Side-chain edits to a nanobody designed against a Nocardia puris K Homology domain-containing protein

Target, from the K Homology domain-containing protein: MAERRSSATETVTIGTTIYTVAMSTFVATLTGPRGATYTAVENIRSGTWSVITGSGRPLTVGGRVVRMRRHGNQFEVLGPAGPHSR

Starting nanobody (VHH): EVQLLESGGGLVQPGGSLRLSCAASGRTSRIYAMGWFRQAPGKGREFVATIRWRDGSTYYGDSVKGRFTISRDNSKNTAYLQMNSLRAEDTAVYYCAAIAWGSGDRDDDDYYIYWGQGTQVTVSS

Predicted starting complex, target first:
């Protein structure tokens, strides 16, 4: 089956880090500025996408698991728990 | 939990071939995809290939596209990585990965990667 078809030089910013996105039908590879690779996959029940770090754990920002929604070849990072913070 | 049993690594000449196997056990009904990552000395872990469990769709990293083929055996919960045209830069520890959703103490939407123990592949130059 065809992999990525055209130059999807898409990016997504998660936290303060900008990742290059390589999208396929069921998985995306997010490549950070130093070449580290994270994996994004769709949860078919919710339709949102999870990001999994190299350690195998879900990516978090501010203590909350990162979730994204796919729009074509772009990702929208869904709001975190808010500025909560402390 | 998902446990992974890897086999198939070793020493091979440039241009040669190896086939890696990874058998999953445990809560295998939660597996979304299986695949391989690799890590060479002094480098980060690099994505190699993945196969979606439900329908067999595949995706490859640019560095291995056209040389490596990932596949699965429906009856054995086992993924295979056929590595052809091997080069010195393919030398690395290869880690089988199962992408599966968690349950119990975590949100149902959370996916994790469960790692195998790693298998050394050495391509002698």
């Amino acid at each position: 089956m065809a992999e990525r078809r055209s130059s999807a030089t898409e990016t997504v910013t998660i936290g303060t880090t900008i990742y290059t996105v390589a999208m396929s039908t069921f998985v995306a590879t997010l490549t950070g500025p130093r070449g580290a690779t994270y994996t994004a996959v769709e949860n078919i029940r919710s339709g949102t996408w999870s990001v999994i770090t190299g350690s195998g754990r879900p990516l978090t920002v501010g203590g909350r698991v990162v979730r994204m929604r796919r729009h074509g070849n772009q990702f929208e990072v869904l709001g975190p728990a808010g500025p909560h913070s402390r | 939990e998902v446990q992974l049993l890897e086999s198939g690594g070793g020493l091979v000449q440039p241009g040669g071939s190896l086939r890696l196997s990874c058998a999953a056990s445990g809560r295998t009904s939660r597996i979304y995809a299986m695949g391989w990552f690799r890590q060479a000395p002094g480098k980060g872990r690099e994505f190699v290939a993945t196969i979606r469990w439900r329908d067999g769709s595949t995706y490859y990293g640019d560095s291995v596209k056209g040389r490596f083929t990932i596949s699965r055996d429906n009856s054995k919960n086992t993924a295979y990585l056929q590595m052809n045209s091997l080069r010195a830069e393919d030398t690395a520890v290869y880690y089988c990965a199962a992408i599966a959703w968690g349950s119990g103490d975590r949100d149902d939407d959370d996916y994790y990667i469960y790692w195998g123990q790693g298998t050394q592949v050495t391509v002698s130059s």

The site spans strand residues of the target, including Val41, Asn43 and Ile52, and loops carrying Phe26, Ile44, Arg45 and Gly56 to Pro58. The binder initially meets Phe26 with CDR1 and CDR2, while CDR3 reaches across Val41 and Ile52 to Arg67. Numbering is sequential along each chain, with no antibody scheme applied.

All structures and effects described here are computed predictions, not measurements. Each candidate is made from, and compared with, the best design so far, called the incumbent. Edited residues always belong to the binder.

The first candidate changes Tyr32 to Arg in CDR1, which is predicted to compromise affinity severely. The tyrosine packs against target Phe26 and Val41, whereas the arginine variant cannot be placed reliably on the target. A flexible, charged side chain is probably a poor substitute for a ring on this nonpolar patch.

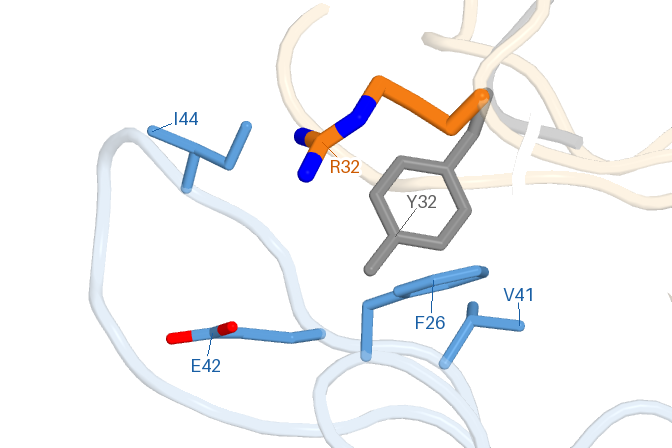
Tyr32 to Arg near target Phe26, Val41, Glu42 and Ile44, with the old side chain gray, the new one orange and target residues blue. Dashes in these pictures mark polar contacts in a single prediction; only those that persist from model to model count as bonds in the text.

Tyr32 to His with Thr50 to Gln in CDR2 amounts to a large downgrade in predicted binding. Both original residues touch target Phe26, and no dependable complex emerges without them. A smaller, more polar ring and a longer polar side chain could each disturb that packing.

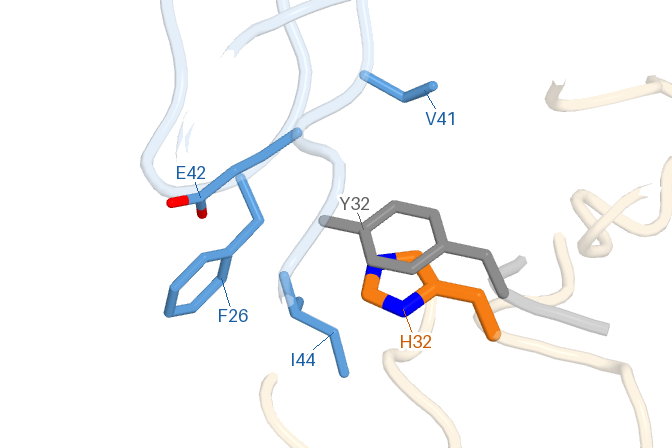
Tyr32 to His beside target Phe26, Val41, Glu42 and Ile44.

After Ser57 to His in CDR2, predicted binding is on par with the incumbent's. Both side chains rest against target Phe26, so the position seems to have room for a ring without profiting from it. Serine stays.

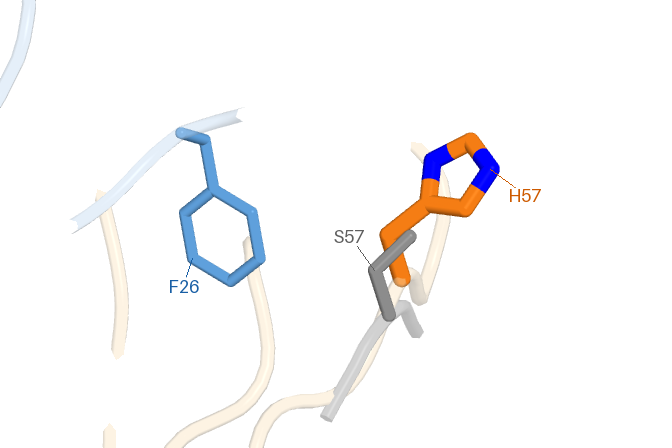
Ser57 to His beside target Phe26.

Ile51 to Thr, also in CDR2, appears neutral in the model. Either residue only grazes target Phe26, and the loss of packing between binder Ile113 and target Gly56 has no evident cost. The edit is not kept.

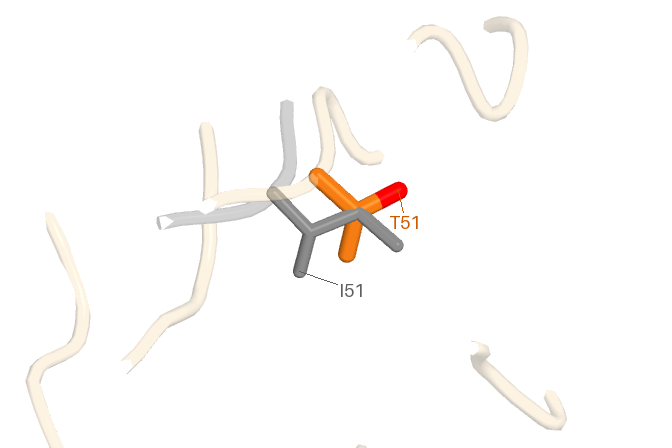
Ile51 to Thr, with no target residue near enough to be drawn.

The candidate carrying Tyr111 to Asp in CDR3 is predicted to underperform the incumbent. The tyrosine lies against target Val41, Asn43 and Ile52 and hydrogen-bonds to the backbone of Glu42; with aspartate, the binding mode becomes uncertain. Burying a carboxylate against valine and isoleucine is likely to be costly.

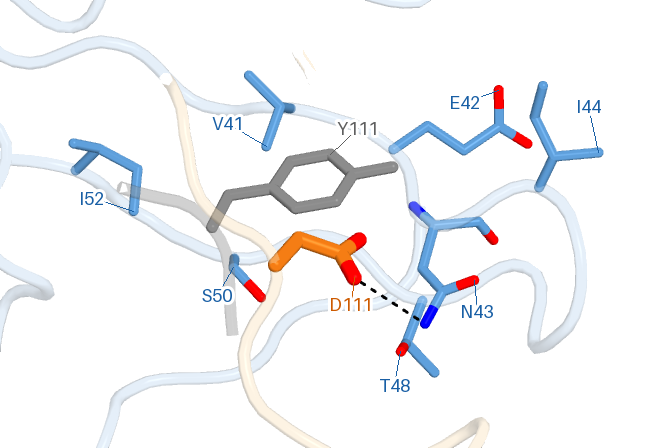
Tyr111 to Asp among target Val41, Glu42, Asn43 and Ile52.

Combining Tyr32 to Arg with Tyr59 to Trp in CDR2 sharply lowers predicted affinity. Tyr59 packs on target Ser24 and Val27, but the variant has no trustworthy placement to compare. Arg32 is already very damaging alone, so little can be learned about the tryptophan.

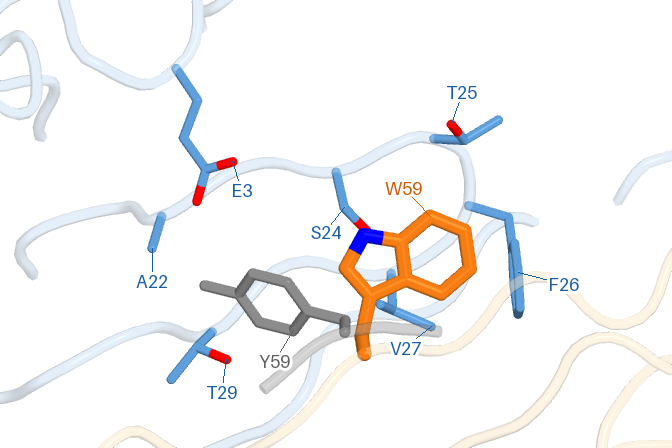
Tyr59 to Trp near target Ser24, Thr25, Phe26 and Val27.

Arg52 to Leu in CDR2 is an upgrade to predicted binding. Leucine keeps the contact with target Phe26 and adds Ile44, plausibly because an uncharged, branched side chain suits these two hydrophobic residues. The pose also shifts. Binder Tyr32 leaves target Val41 and hydrogen-bonds to the Ile44 backbone, while binder Ala33 meets target Phe26 and framework Phe37 meets target Thr39. Binder Ser57 and Tyr59 release target Phe26 and Ser24, respectively. This candidate becomes the incumbent.

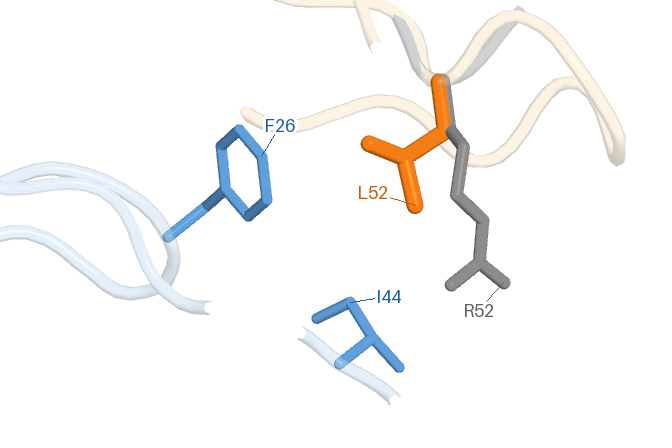
Arg52 to Leu beside target Phe26 and Ile44, with the old binder laid onto the new pose.

With Tyr32 to Phe and Tyr112 to His in CDR3, modelled binding falls far below the incumbent's. Tyr32 now packs on target Phe26 and hydrogen-bonds to the backbone at Glu42 and Ile44, while Tyr112 lies against target Arg57 and Pro58. The variant yields no reliable complex. Phenylalanine's missing hydroxyl may matter, but so may the smaller ring at 112.

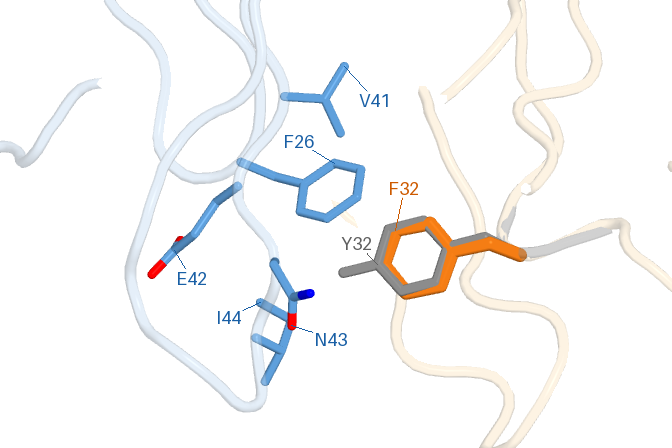
Tyr32 to Phe near target Phe26, Glu42 and Ile44, with the variant laid onto the earlier design's pose.

Trp101 to Phe in CDR3 appears to compromise predicted binding severely. Neither ring holds a persistent contact with the target in this design, so the contacts do not explain the loss.

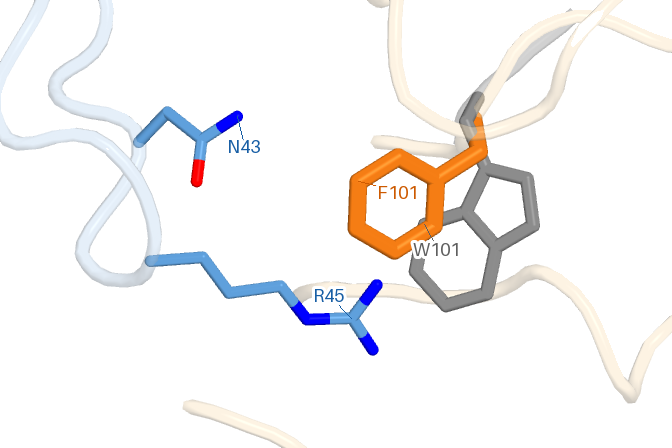
Trp101 to Phe near target Asn43 and Arg45.

The candidate with Tyr112 to Arg trails the incumbent in predicted binding. A ring packed on target Arg57 and Pro58 gives way to a positive charge close to Arg57, which probably repels it. The salt bridge from binder Asp110 to target Arg67 also disappears, and binder Tyr32 trades its hydrogen bond to target Ile44 for packing.

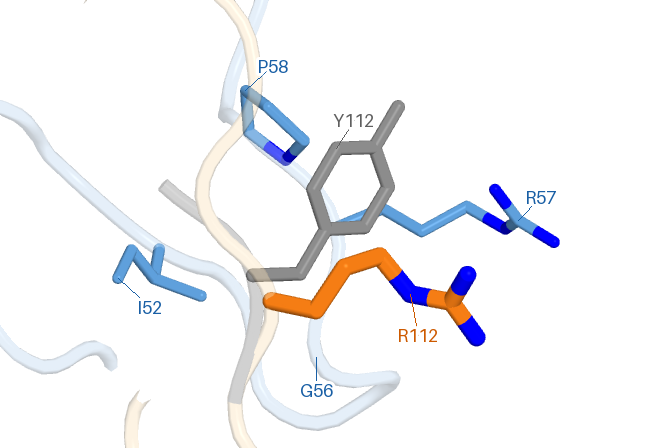
Tyr112 to Arg near target Ile52, Gly56, Arg57 and Pro58.

Tyr32 to Ile together with Asp107 to Tyr in CDR3 cuts predicted affinity heavily. Isoleucine retains none of the tyrosine's contacts, binder Ala33 loses target Phe26, and position 107 has no lasting contact before or after. Binder Trp101 gains target Asn43 and Arg45, and binder Trp115 hydrogen-bonds to the target Gly54 backbone, without compensating. Position 32 is the likelier cause, although it is not isolated here.

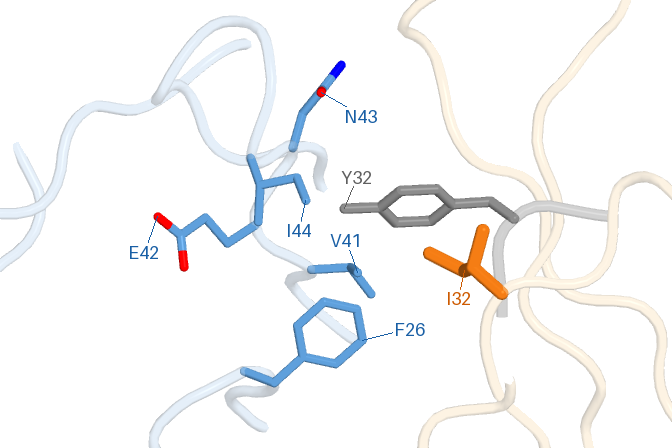
Tyr32 to Ile near target Phe26, Glu42 and Ile44.

Tyr32 to Trp alone is a major downgrade to modelled binding, and the position of the binder becomes uncertain. Aromatic character is apparently not enough: the larger indole probably cannot reproduce both the fit against target Phe26 and the hydrogen bonds to the target backbone.

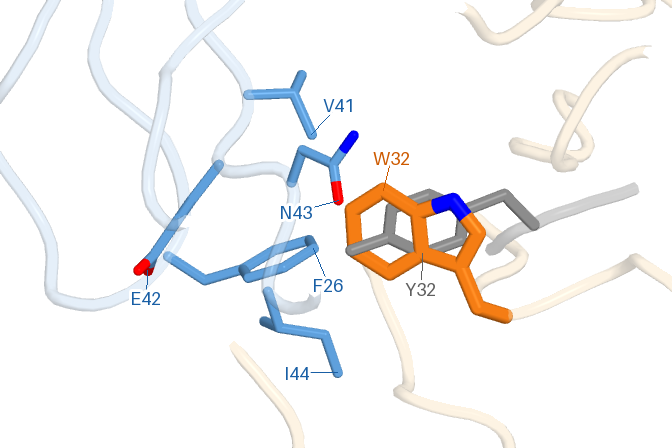
Tyr32 to Trp near target Phe26, Glu42 and Ile44.

After Asp108 to Asn and Tyr111 to Val, both in CDR3, predicted binding is better than the incumbent's. Position 108 gives up only a marginal contact with target Arg67. Valine keeps target Asn43 and Ile52 and adds Ser50, while dropping Val41 and the tyrosine's hydrogen bond to Asn43. Binder Trp101 now hydrogen-bonds to that asparagine. Binder Tyr32 exchanges its bond to target Ile44 for packing, and binder Arg30 comes near the like-charged target Arg45. Given the aspartate result, position 111 may need nonpolar surface more than size, though neither edit can take sole credit. Both are carried forward.

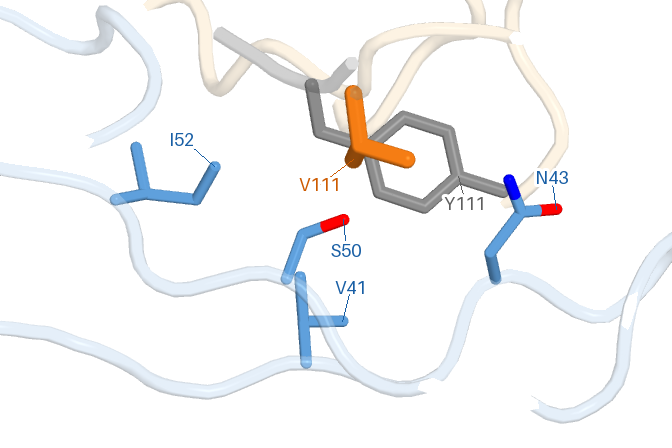
Tyr111 to Val among target Val41, Asn43, Ser50 and Ile52.

Tyr32 to Leu with Asp109 to Ala in CDR3 appears to weaken computed binding greatly, leaving no credible arrangement of the complex. Leucine cannot offer the tyrosine's hydrogen bond to the target Glu42 backbone and may fit Phe26 and Ile44 less well. Asp109 bonds to target Asn43 through its backbone, which alanine could in principle preserve, but its contribution is unresolved.

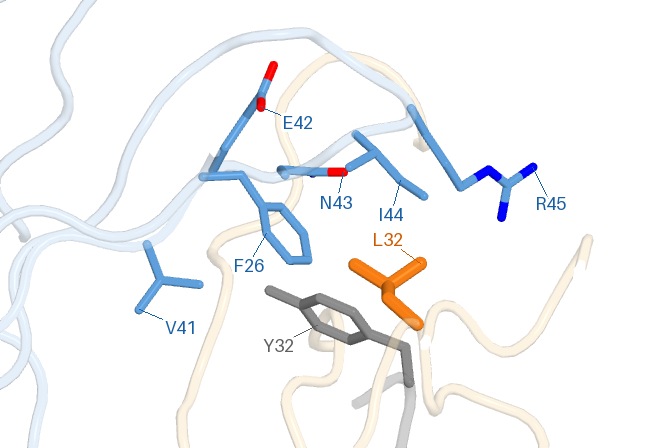
Tyr32 to Leu near target Phe26, Glu42 and Ile44.

The candidate pairing Thr50 to Val with Trp101 to Phe is predicted to outperform the incumbent. Valine replaces threonine's hydroxyl with a methyl group and still packs on target Phe26, a sensible match for that ring. Phe101 retains the tryptophan's packing on target Ile44 and Arg45 and replaces its hydrogen bond to Asn43 with packing. The same edit was very harmful earlier, when position 101 lacked stable contacts. Either the changed setting makes it acceptable or Val50 outweighs its cost. Both edits enter the incumbent.

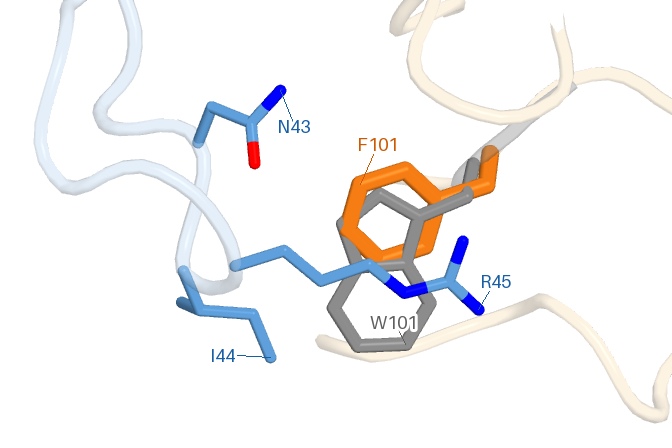
Trp101 to Phe beside target Asn43, Ile44 and Arg45.

Tyr59 to Lys with the reversion Phe101 to Trp compromises predicted affinity. Tyr59 now packs on target Thr25 and Phe26, whereas lysine only brushes Thr25. Tryptophan recovers its hydrogen bond to target Asn43, and binder Ile99 gains target Phe26. The lost ring at 59 is a plausible cause, but the reversion may contribute.

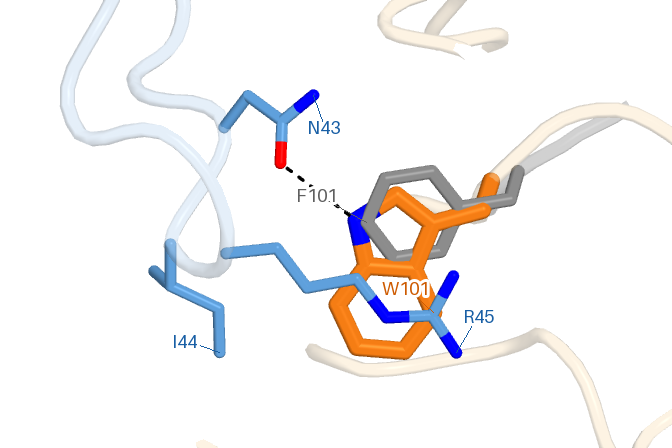
Phe101 to Trp beside target Asn43, Ile44 and Arg45.

Leu52 to Glu with Phe101 to Pro is a steep downgrade in predicted binding. Glutamate still touches target Phe26 but returns a charge to that hydrophobic spot. Proline loses the packing on target Asn43, Ile44 and Arg45 and may reshape CDR3, as binder Val111 exchanges target Ile52 for Val41. Either edit could be responsible.

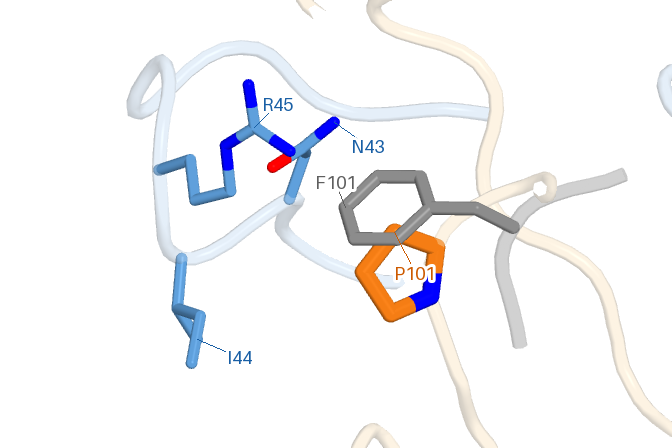
Phe101 to Pro near target Asn43, Ile44 and Arg45.

After Tyr32 to Gln, predicted binding is worse than the incumbent's. Glutamine keeps target Ile44 but loses Phe26 and the hydrogen bond to the Glu42 backbone, and binder Val111 loses target Ser50. A polar side chain without the ring seems to do only part of tyrosine's job.

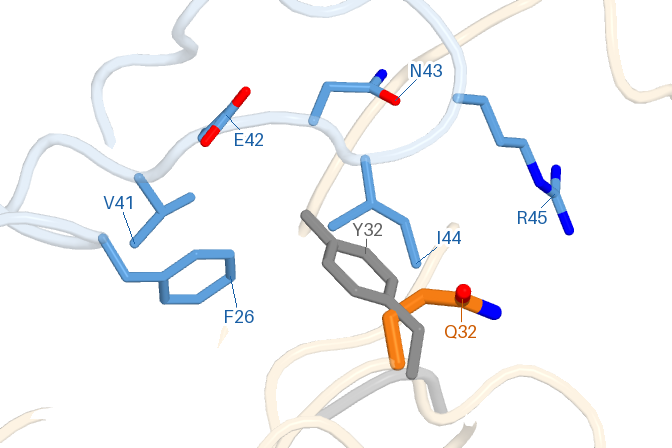
Tyr32 to Gln near target Phe26, Glu42 and Ile44.

The best design overall carries Thr50 to Val, Arg52 to Leu, Trp101 to Phe, Asp108 to Asn and Tyr111 to Val. It is predicted to bind far better than the starting nanobody, and its interface is modelled with confidence.

Final sequence: EVQLLESGGGLVQPGGSLRLSCAASGRTSRIYAMGWFRQAPGKGREFVAVILWRDGSTYYGDSVKGRFTISRDNSKNTAYLQMNSLRAEDTAVYYCAAIAFGSGDRDNDDVYIYWGQGTQVTVSS

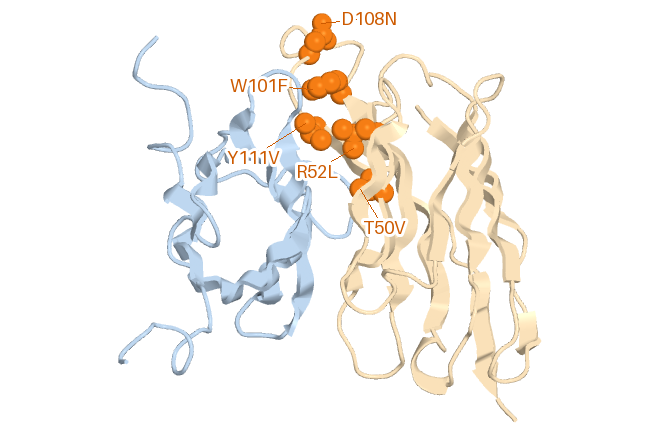
The final complex, with the target pale blue, the binder pale orange and side chains that differ from the start as orange spheres.

Against this target, the predictions favor surrounding Phe26 with nonpolar and aromatic side chains, supplied by binder Ala33, Val50, Leu52 and Tyr59. They favor tyrosine at binder position 32 most consistently: it packs on target Phe26 and Ile44 and hydrogen-bonds to the Glu42 backbone, and every candidate replacing it fares worse.

In CDR3, the favored design has a compact hydrophobic residue at 111 against target Ile52, tyrosine at 112 against target Arg57 and Pro58, and a ring at 101 over target Asn43 to Arg45, where the choice of ring appears to depend on the other edits. It keeps binder Asp109 and Asp110 in salt bridges with target Arg45 and Arg67, and binder Ile113 in a backbone hydrogen bond with target Gly56. The predictions argue against charged side chains around target Phe26, aspartate at binder position 111 and a positive charge facing target Arg57.